User: I want to understand a small binder's grip on a Terminase from Opitutaceae. What is the chemical problem at this site?

Advisor: The site is a helical surface with a greasy centre and a charged rim. Leucines, alanines and phenylalanines want to be buried against something equally oily, while lysine, arginine, aspartate and glutamate around them need water or a partner of opposite charge. A binder has to satisfy both. Everything here is computed, not measured: models built the complexes, and the binding effects were predicted from those models.

The target sequence is: MKKPRSDSKLKSLPQHQQETLRRWLLEENVSYEDARERVHMDFGVKVSKGAIQNFYATCRSLEERDHAREFAEAICASAEGDGANFEQATLRLVREKAFILARMEGAESINELATLAKVLGESAKLEIKKRELALNLEKFRQQVKSDIEKGLDALHAEIKGNAEALQLFERFKAAVMRSAGGDD

User: And the binder we start from?

Advisor: It is a 64-residue helical minibinder, which faces the target with helices 2 and 3. Each edit is tried on the running best, the design with the strongest predicted binding so far.

The starting binder sequence is: MSKKLKKLIKKAKKLAEEVSKKIPNPEPIKKLVEYVAGMTDEKDEETVELFVELLKQVLKKLNQ

This is the structural model for those sequences.
């Protein structure tokens, strides 16, 4: 049977009535038939059971999308404050959502899963590049520090036994080690 | 980069070259000179001055 034009009748309800129907279906577990009767009795609109089912499916899909968006925004706000590993947390949540969508049936879940798979692939590549850069920078810093330390040792060896030069050396060493990002 | 800092770096390089000729393994000192020569900020002027004075002391001892 072709679907009726039920979506236009329910979409024509005042927003507060649509919100009430949404609560009945999503929060109170009112059956489709009971919701149909309530819409007739309380809102004065006759619709089919199938119209109620379609309204429920639309509401459920939008609710899941809004929850995912709010969650992502909360993670972004949280990561600002503490240097938390925001990228790892975001990837984990995207994986969990993709897992849930893969269990759903229907065209909307397939499209959402394909989008999430693309995001996961791009995010994983970015994370690997960030880790490689951080490792390379640390190796470079350690090499520079090692080279400076060897140079200072060689300089020290040439001034051994000269107290005046040694005082100059200690001041120079402290300044150079500070500049090289050496901690105390 | 200030004119004084440029002169100091140039002097440090000259002194380090003379020291390099008189020691058997100059590579560690050459690398240190390259690091110091990269100090282009005026705040590093005293550090470069200290290096110049140290190189003078080293060269003086090596010329004995």
């Amino acid at each position: 049977m072709k679907k009726p034009r039920s979506d236009s009748k329910l979409k024509s309800l005042p927003q507060h009535q649509q919100e009430t129907l949404r609560r009945w279906l999503l929060e109170e577990n009112v059956s489709y038939e009971d919701a149909r009767e309530r819409v007739h009795m309380d809102f004065g609109v006759k619709v089919s059971k199938g119209a109620i089912q379609n309204f429920y499916a639309t509401c459920r899909s939008l609710e899941e999308r809004d929850h995912a968006r709010e969650f992502a925004e909360a993670i972004c706000a949280s990561a600002e404050g503490d240097g938390a590993n925001f990228e790892q947390a975001t990837l984990r949540l995207v994986r969990e959502k993709a897992f849930i969508l893969a269990r759903m049936e229907g065209a909307e879940s397939i499209n959402e899963l394909a989008t999430l798979a693309k995001v996961l692939g791009e995010s994983a590549k970015l994370e690997i590049k960030k880790r490689e850069l951080a490792l390379n920078l640390e190796k470079f810093r350690q090499q520079v520090k090692s080279d400076i330390e060897k140079g200072l040792d060689a300089l020290h060896a040439e001034i051994k036994g000269n107290a005046e030069a040694l005082q100059l050396f200690e001041r120079f060493k402290a300044a150079v080690m500070r500049s090289a990002g050496g901690d105390d | 980069m200030s004119k004084k800092l440029k002169k100091l770096i140039k002097k440090a390089k000259k002194l380090a070259e003379e020291v390099s000729k008189k020691i058997p393994n100059p590579e560690p000192i050459k690398k240190l000179v390259e690091y110091v020569a990269g100090m282009t900020d005026e705040k590093d002027e005293e550090t470069v001055e200290l290096f110049v004075e140290l190189l003078k002391q080293v060269l003086k001892k090596l010329n004995q």

User: I only have budget for variants that improve predicted binding. Does Phe51Ile+Gln57Ser qualify? Both residues are on helix 3. Phe51 packs against the target's Leu155 and Phe172; Gln57 hydrogen-bonds to its Asn162 and rests on Ala165.

Advisor: It qualifies; predicted binding goes up, and this candidate becomes the running best. Ile51 keeps Phe172 but gives up Leu155, and Ser57 keeps the hydrogen bond to Asn162 with less bulk. Perhaps the smaller side chains let the helix sit better, since binder Leu50 now also reaches the target's Leu168. The two edits came together, so neither can claim the gain.

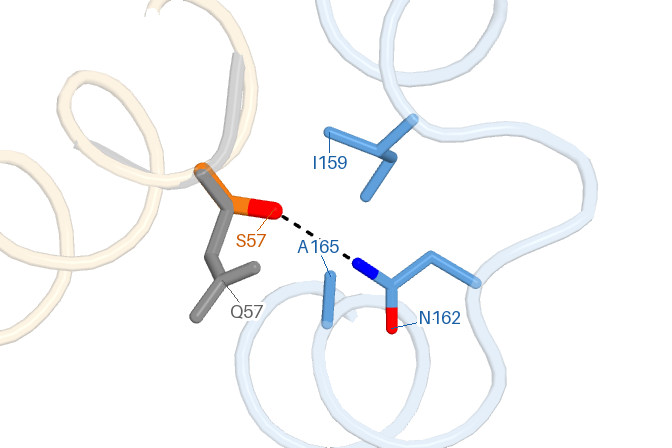
Gln57Ser near the target's Asn162 and Ala165, with the old side chain gray, the new one orange and the target's residues blue. In every panel, a dashed line is a polar contact in that particular model; only those that persist from model to model count as bonds in the text.

User: If you tried Tyr35Ser+Met39Asn in the binder, what outcome for predicted binding would you anticipate? Tyr35, on helix 2, packs on the target's Val144, Ile148 and Val176 and hydrogen-bonds to Ser179 and the backbone of Ala180. Met39, in the following loop, only grazes Ser179.

Advisor: A large predicted decline, so the running best stays. Ser35 just brushes Ile148, and Asn39 holds nothing steadily. Serine has no aromatic ring to cover that oily patch, which probably matters most, though the pair was not separated.

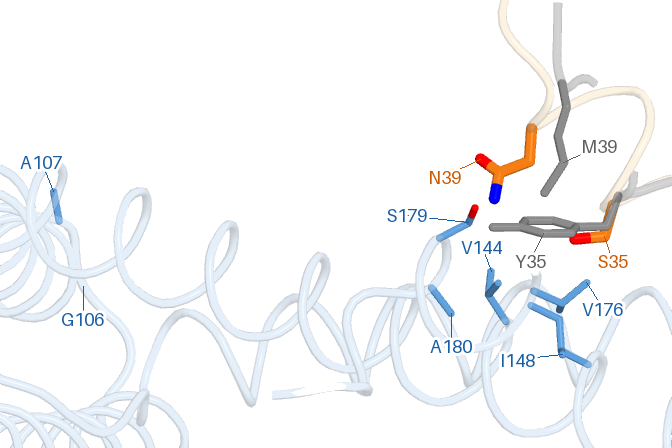
Tyr35Ser and Met39Asn beside the target's Val144, Ile148, Val176, Ser179 and Ala180.

User: Is predicted binding enhanced by Ile29Leu+Leu50Glu? Ile29 on helix 2 packs on the target's Ala154 and Leu155; Leu50 on helix 3 packs on Leu168, Arg171 and Phe172.

Advisor: No, it is predicted to be greatly diminished, and the running best stands. The model no longer places the binder with confidence, so there are no new contacts to read. A likely culprit is Glu50, which puts a charge against Leu168 and Phe172, even with Arg171 nearby. Ile29Leu is a milder swap, but its share is unknown.

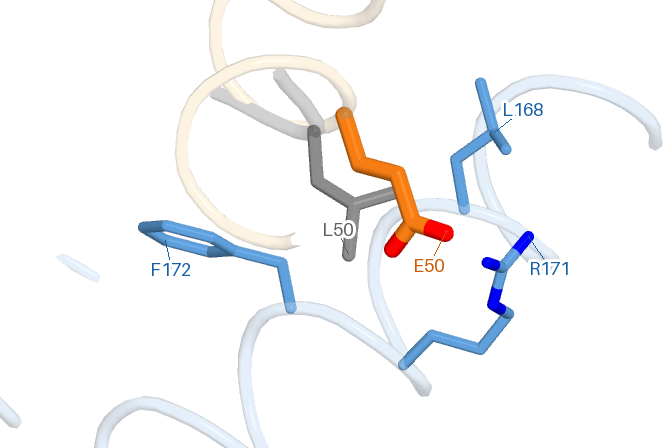
Leu50Glu laid over the earlier pose, near the target's Leu168, Arg171 and Phe172.

User: True or false: Ile51Phe+Val58Ala is predicted to bind the target less tightly than the running best. Ile51 packs on the target's Phe172, and Val58, also on helix 3, on its Glu158.

Advisor: False; predicted binding is roughly equal, and the running best is kept. Phe51 regains the target's Leu155 alongside Phe172, and Ala58 still touches Glu158. Both positions seem to accept a change of size while staying nonpolar.

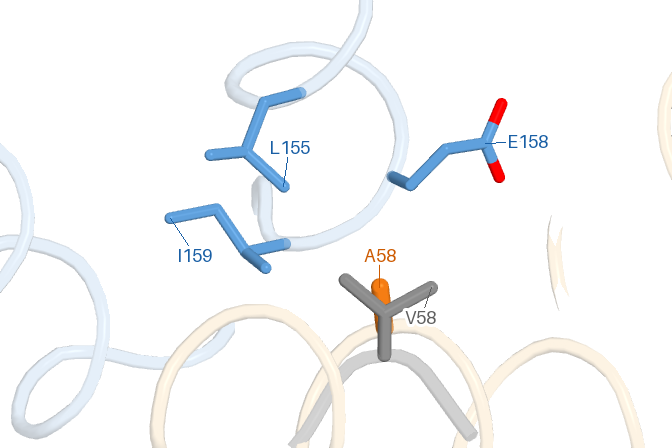
Val58Ala near the target's Leu155, Glu158 and Ile159.

User: What consequence does Leu32Phe+Val58Ile have for predicted binding? Leu32 sits mid-helix 2 on the target's Gly151, Leu152 and Phe172, and Val58 again touches Glu158.

Advisor: Binding becomes much weaker by prediction, so nothing carries forward. The modelled interface loses its definition. Phenylalanine is as oily as leucine but bulkier, so crowding beside Gly151 is a plausible cause, with any part played by Ile58 unresolved.

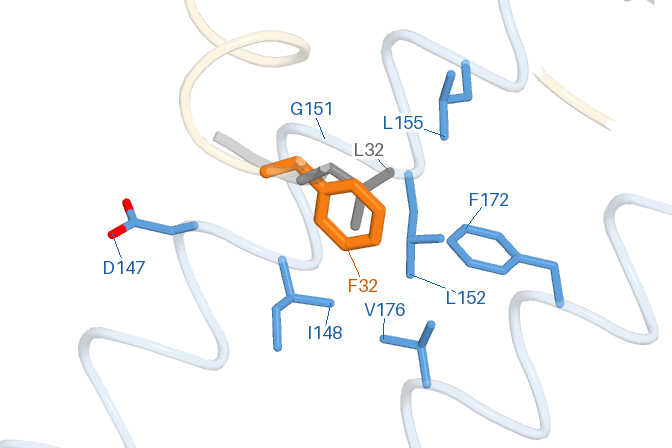
Leu32Phe facing the target's Gly151, Leu152, Leu155 and Phe172.

User: Is Pro28Met+Lys31Leu predicted to be a better or worse binder than the running best? Pro28, on helix 2, packs on the target's Lys150, and Lys31 lightly touches its Asp147.

Advisor: Far worse than the reference, according to the prediction, and the running best remains. No trustworthy pose survives. Leu31 removes a positive charge that suits Asp147, which may contribute, but Met28 changed at the same time.

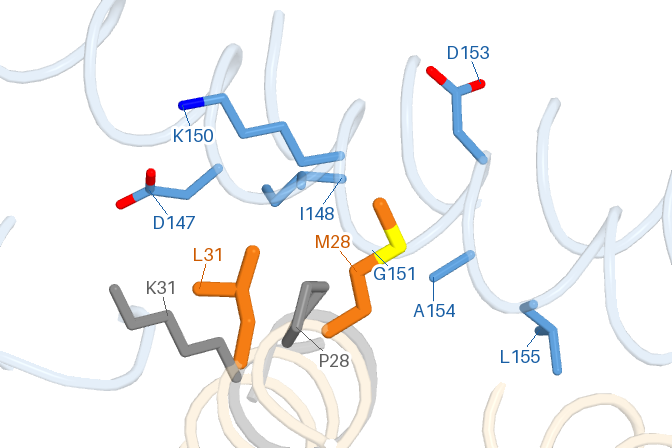
Pro28Met and Lys31Leu over the earlier pose, near the target's Asp147, Lys150 and Ala154.

User: I only have budget for predicted improvements. Does Lys3Glu+Lys6Arg qualify? Both are on helix 1, and neither lysine has a steady target contact.

Advisor: It doesn't; predicted binding is flat, and the running best is unchanged. Yet new contacts appear: Glu3 meets the target's Ser31 and Tyr32, while Arg6 packs on Asn29 and Tyr32 and hydrogen-bonds to the backbone of Leu25 and Val30. Polar contacts of this kind may repay little more than the cost of giving up water.

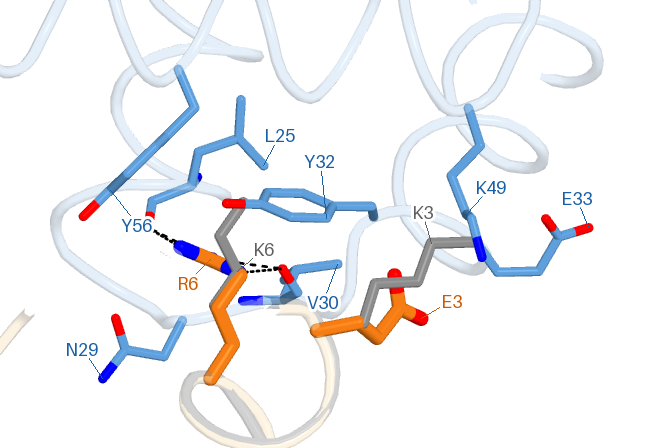
Lys3Glu and Lys6Arg near the target's Leu25, Asn29, Val30 and Tyr32.

User: If you tried Glu46Asp+Val58Ala, what would you anticipate? Glu46, on helix 3, forms a salt bridge with the target's Arg171; Val58 packs on Glu158.

Advisor: Essentially no change in predicted binding, so the running best holds. Asp46 loses the salt bridge, probably because its side chain is shorter, while Ala58 still touches Glu158. That ion pair seems to add little here, unless Ala58 hides a small cost.

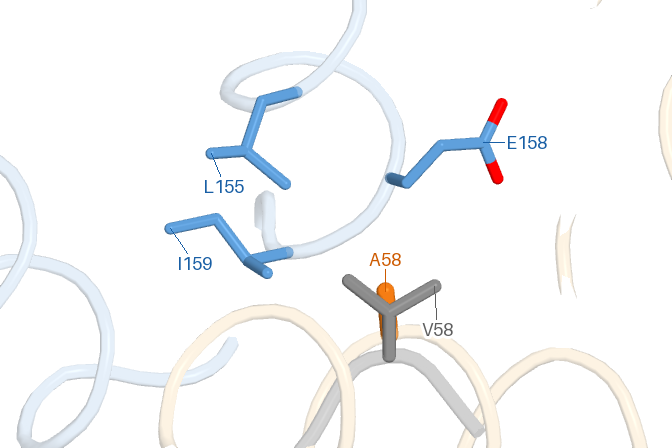
Val58Ala beside the target's Leu155, Glu158 and Ile159.

User: Is predicted binding enhanced by Leu32Ala+Ile51Ala? Leu32 covers the target's Gly151, Leu152 and Phe172, and Ile51 also packs on Phe172.

Advisor: No, strongly diminished in the prediction; the running best stays. The pose falls apart. Two side chains that touch Phe172 are cut back at once, so lost oily surface is the likely reason, though it is unclear which loss matters more.

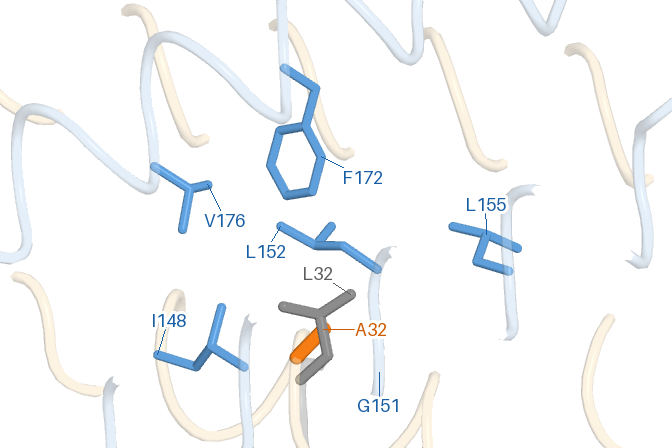
Leu32Ala near the target's Gly151, Leu152, Leu155 and Phe172.

User: True or false: Lys6Arg+Asp44Tyr is predicted to bind less tightly than the running best. Neither Lys6 on helix 1 nor Asp44 at the start of helix 3 has a steady target contact.

Advisor: False; it is predicted to bind more tightly, and both edits join the running best. Arg6 still finds no steady contact, and Tyr44 only skims the target's Ser179. These contacts don't explain the gain. Arg6 was also present in a candidate that came out flat, which tilts suspicion towards Tyr44 without proving it.

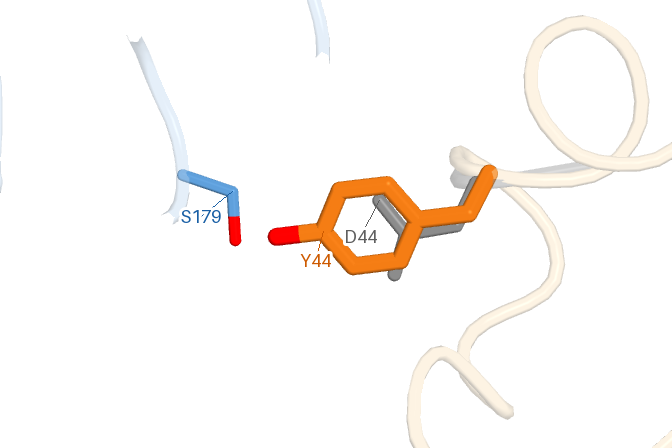
Asp44Tyr near the target's Ser179.

User: What consequence does Lys10Glu+Lys61Arg have for predicted binding? Lys10 on helix 1 touches nothing steadily, while Lys61, late in helix 3, hydrogen-bonds to the backbone of the target's Glu158.

Advisor: None; predicted binding is unchanged, and so is the running best. Arg61 keeps that hydrogen bond and adds a salt bridge to Glu158, while Glu10 stays without contact. An extra ion pair at a watery edge may bring little net benefit.

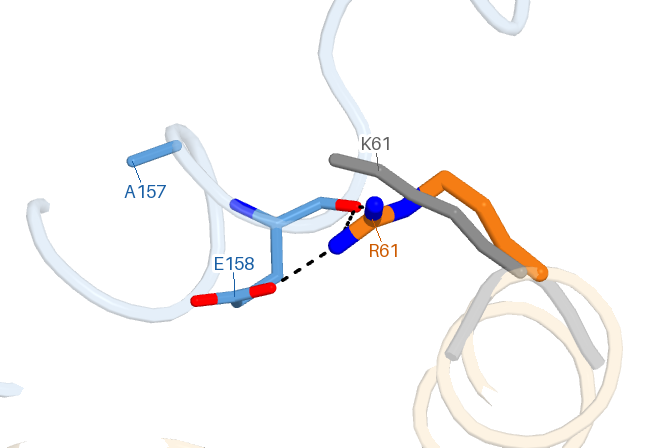
Lys61Arg near the target's Ala157 and Glu158.

User: Is Lys7Arg+Ile51Phe predicted to be a better or worse binder than the running best? Lys7 is another helix 1 residue without steady contact, and Ile51 packs on the target's Phe172.

Advisor: Neither; the prediction is about the same, and the running best stays. Phe51 again reaches Leu155 as well as Phe172, but binder Leu32 loses its own contact with Phe172. That trade may explain the level result.

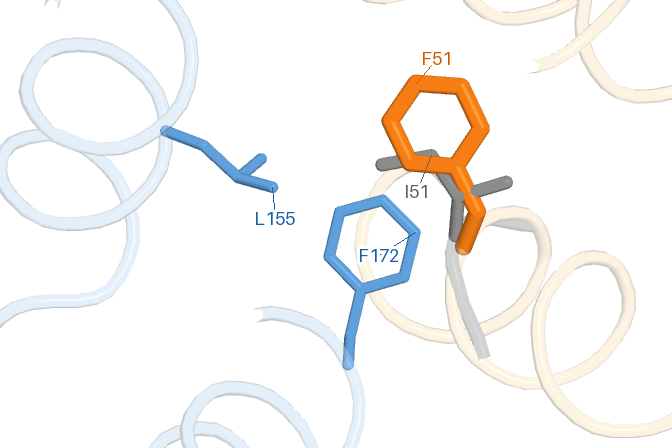
Ile51Phe between the target's Leu155 and Phe172.

User: With budget only for predicted improvements, does Pro28Gln+Leu54Val qualify? Pro28 packs on the target's Lys150. Leu54, on helix 3, packs on Leu155, Ala165, Leu168, Phe169 and Phe172.

Advisor: It doesn't; predicted binding goes down plainly, and the running best is kept. Gln28 still packs on Lys150 and gains a hydrogen bond to the target's Asn29, but Val54 loses Ala165 and Phe172. The smaller side chain probably fills the oily pocket less well, though Gln28 may share the blame.

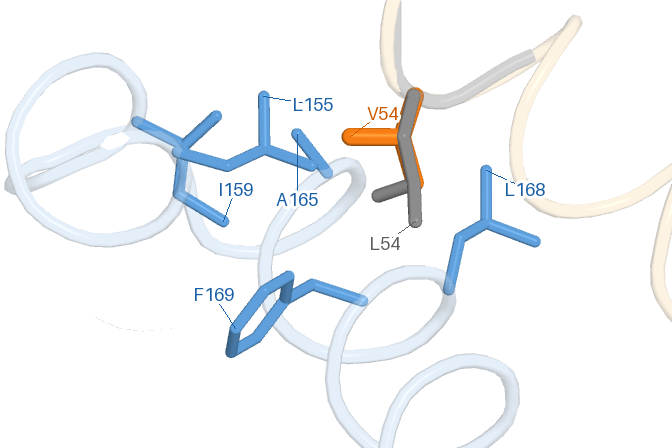
Leu54Val among the target's Leu155, Ala165, Leu168 and Phe169.

User: If you tried Leu32Phe+Leu50Ile, what would you anticipate? Leu32 packs on the target's Gly151, Leu152 and Phe172; Leu50 on Leu168, Arg171 and Phe172.

Advisor: A large predicted decline, leaving the running best in place. No confident arrangement remains. Both replacements are oily, so greasiness alone is not enough; shape probably matters too. Phe32 has now appeared in two failing pairs, but never by itself.

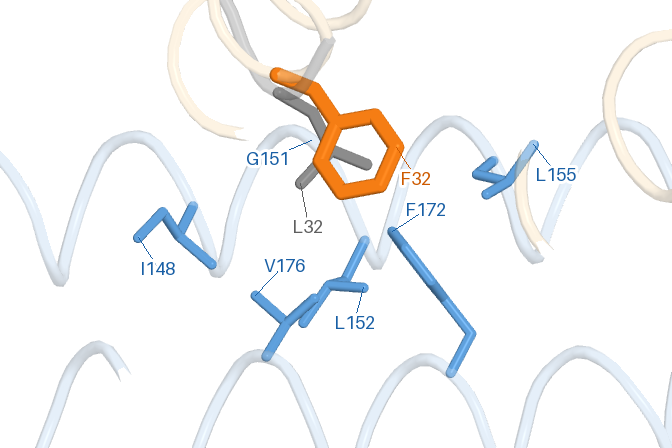
Leu32Phe over the earlier pose, near the target's Gly151, Leu152 and Phe172.

User: Is predicted binding enhanced by Pro28Arg+Val36Pro? Pro28 packs on the target's Lys150, and Val36, further along helix 2, on Phe172.

Advisor: No, it is predicted to be severely diminished, and the running best stands. The modelled complex is no longer well defined. Proline within a helix tends to disrupt it, and Arg28 brings positive charge towards Lys150; either could do harm.

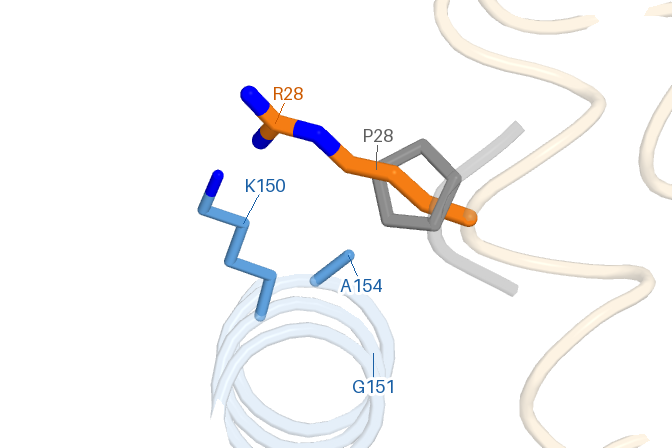
Pro28Arg over the earlier pose, near the target's Lys150, Gly151 and Ala154.

User: True or false: Thr47Ala+Leu54Ala is predicted to bind less tightly than the running best. Thr47, on helix 3, packs on the target's Phe172 and Ala175, and Leu54 fills its pocket from Leu155 to Phe172.

Advisor: True; it is predicted to bind far less tightly, so the running best stays. The pose is lost. Alanine at 54 removes most of a side chain that touches five target residues, the likelier cause, though Ala47 is not cleared.

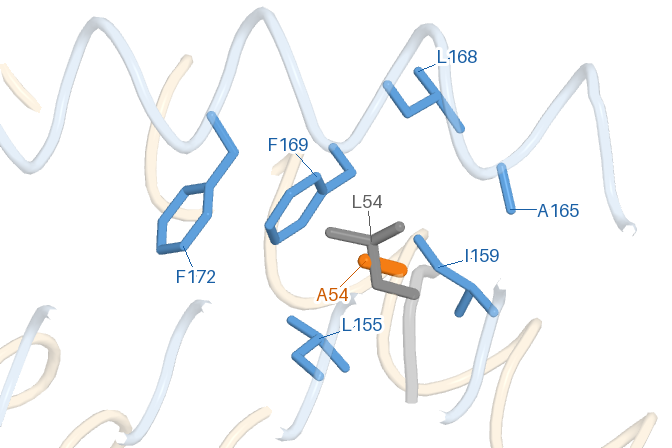
Leu54Ala facing the target's Leu155, Ala165, Leu168, Phe169 and Phe172.

User: What consequence does Leu32Gln+Leu50Phe have for predicted binding? The two leucines meet at the target's Phe172, with Leu32 also on Gly151 and Leu152, and Leu50 on Leu168 and Arg171.

Advisor: Binding becomes much weaker in the prediction, and the running best is untouched. Again no dependable pose emerges. Gln32 sets a polar group against an oily surface, and Phe50 adds bulk; the contacts cannot divide the damage between them.

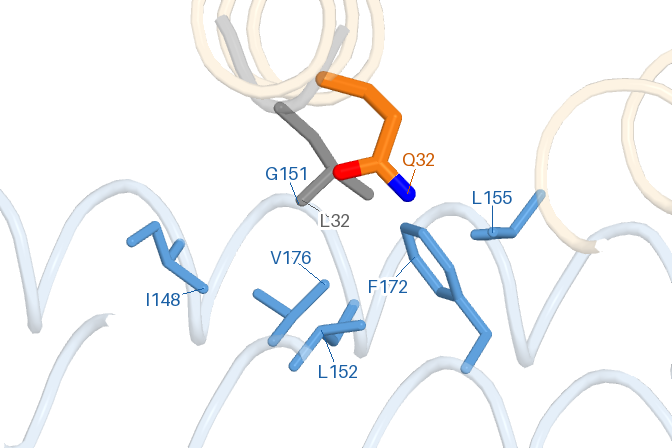
Leu32Gln over the earlier pose, near the target's Gly151, Leu152, Leu155 and Phe172.

User: Is Leu50Asn+Leu54Gln predicted to be a better or worse binder than the running best? Leu50 packs on the target's Leu168, Arg171 and Phe172, and Leu54 on Leu155, Ala165, Leu168, Phe169 and Phe172.

Advisor: Far worse than the reference, by prediction, and the running best is retained. The interface cannot be placed reliably. Two neighbouring oily contacts become polar together, which probably leaves the target's leucines and phenylalanines poorly covered.

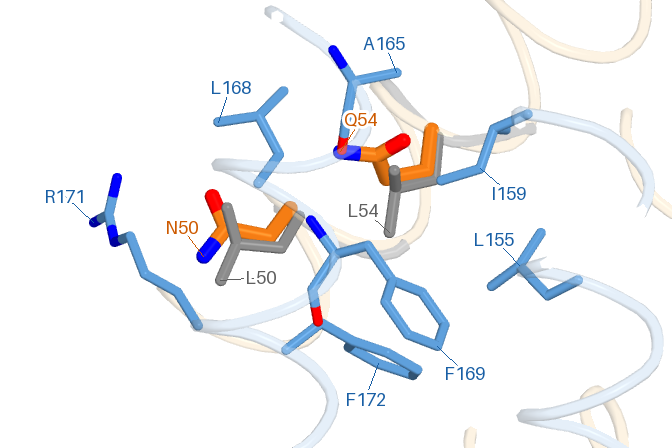
Leu50Asn and Leu54Gln near the target's Leu155, Leu168, Phe169 and Phe172.

User: So which design finishes as the overall best?

Advisor: The one carrying Phe51Ile, Gln57Ser, Lys6Arg and Asp44Tyr, whose predicted binding is stronger than the start's.

The final binder sequence is: MSKKLRKLIKKAKKLAEEVSKKIPNPEPIKKLVEYVAGMTDEKYEETVELIVELLKSVLKKLNQ

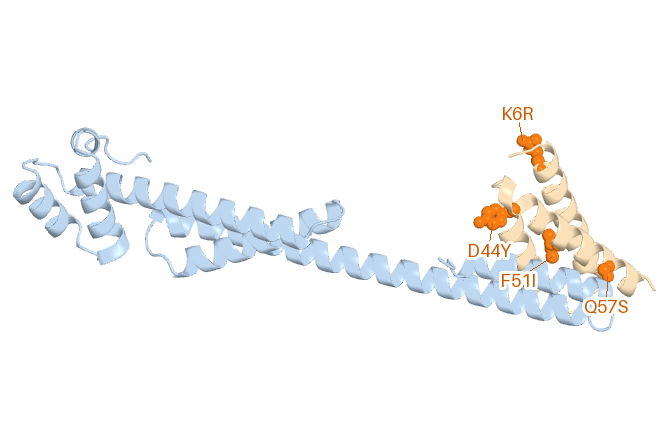
The whole final complex, target pale blue and binder pale orange, with the side chains that differ from the start shown as orange spheres.

User: What does this target want from a binder?

Advisor: The predictions favor an oily core built from helices 2 and 3. Leu32, Leu50 and Leu54 surround the target's Phe172, and every candidate that altered any of them lost ground, including swaps to other nonpolar residues. Those edits always came in pairs, so keeping leucine is a strong suggestion, not a proof. Position 51 needs an oily side chain but is flexible: isoleucine and phenylalanine come out alike, while alanine failed alongside Leu32Ala.

Tyr35 looks valuable because it offers both a ring and hydrogen bonds. Val36 is best kept free of proline. Pro28 and Lys31 also look worth keeping, on weaker evidence, since their edits were always paired. At 57, a small polar serine keeps the bond to the target's Asn162.

The rim is more forgiving. Val58 tolerates alanine, Glu46 can shorten to aspartate, and Lys61 can become arginine, all with little predicted change. Tyr44 may help, for reasons the contacts do not show. Above all, avoid placing polar or charged side chains against the target's leucines and phenylalanines, and don't expect extra salt bridges at the edge to make up for a damaged core.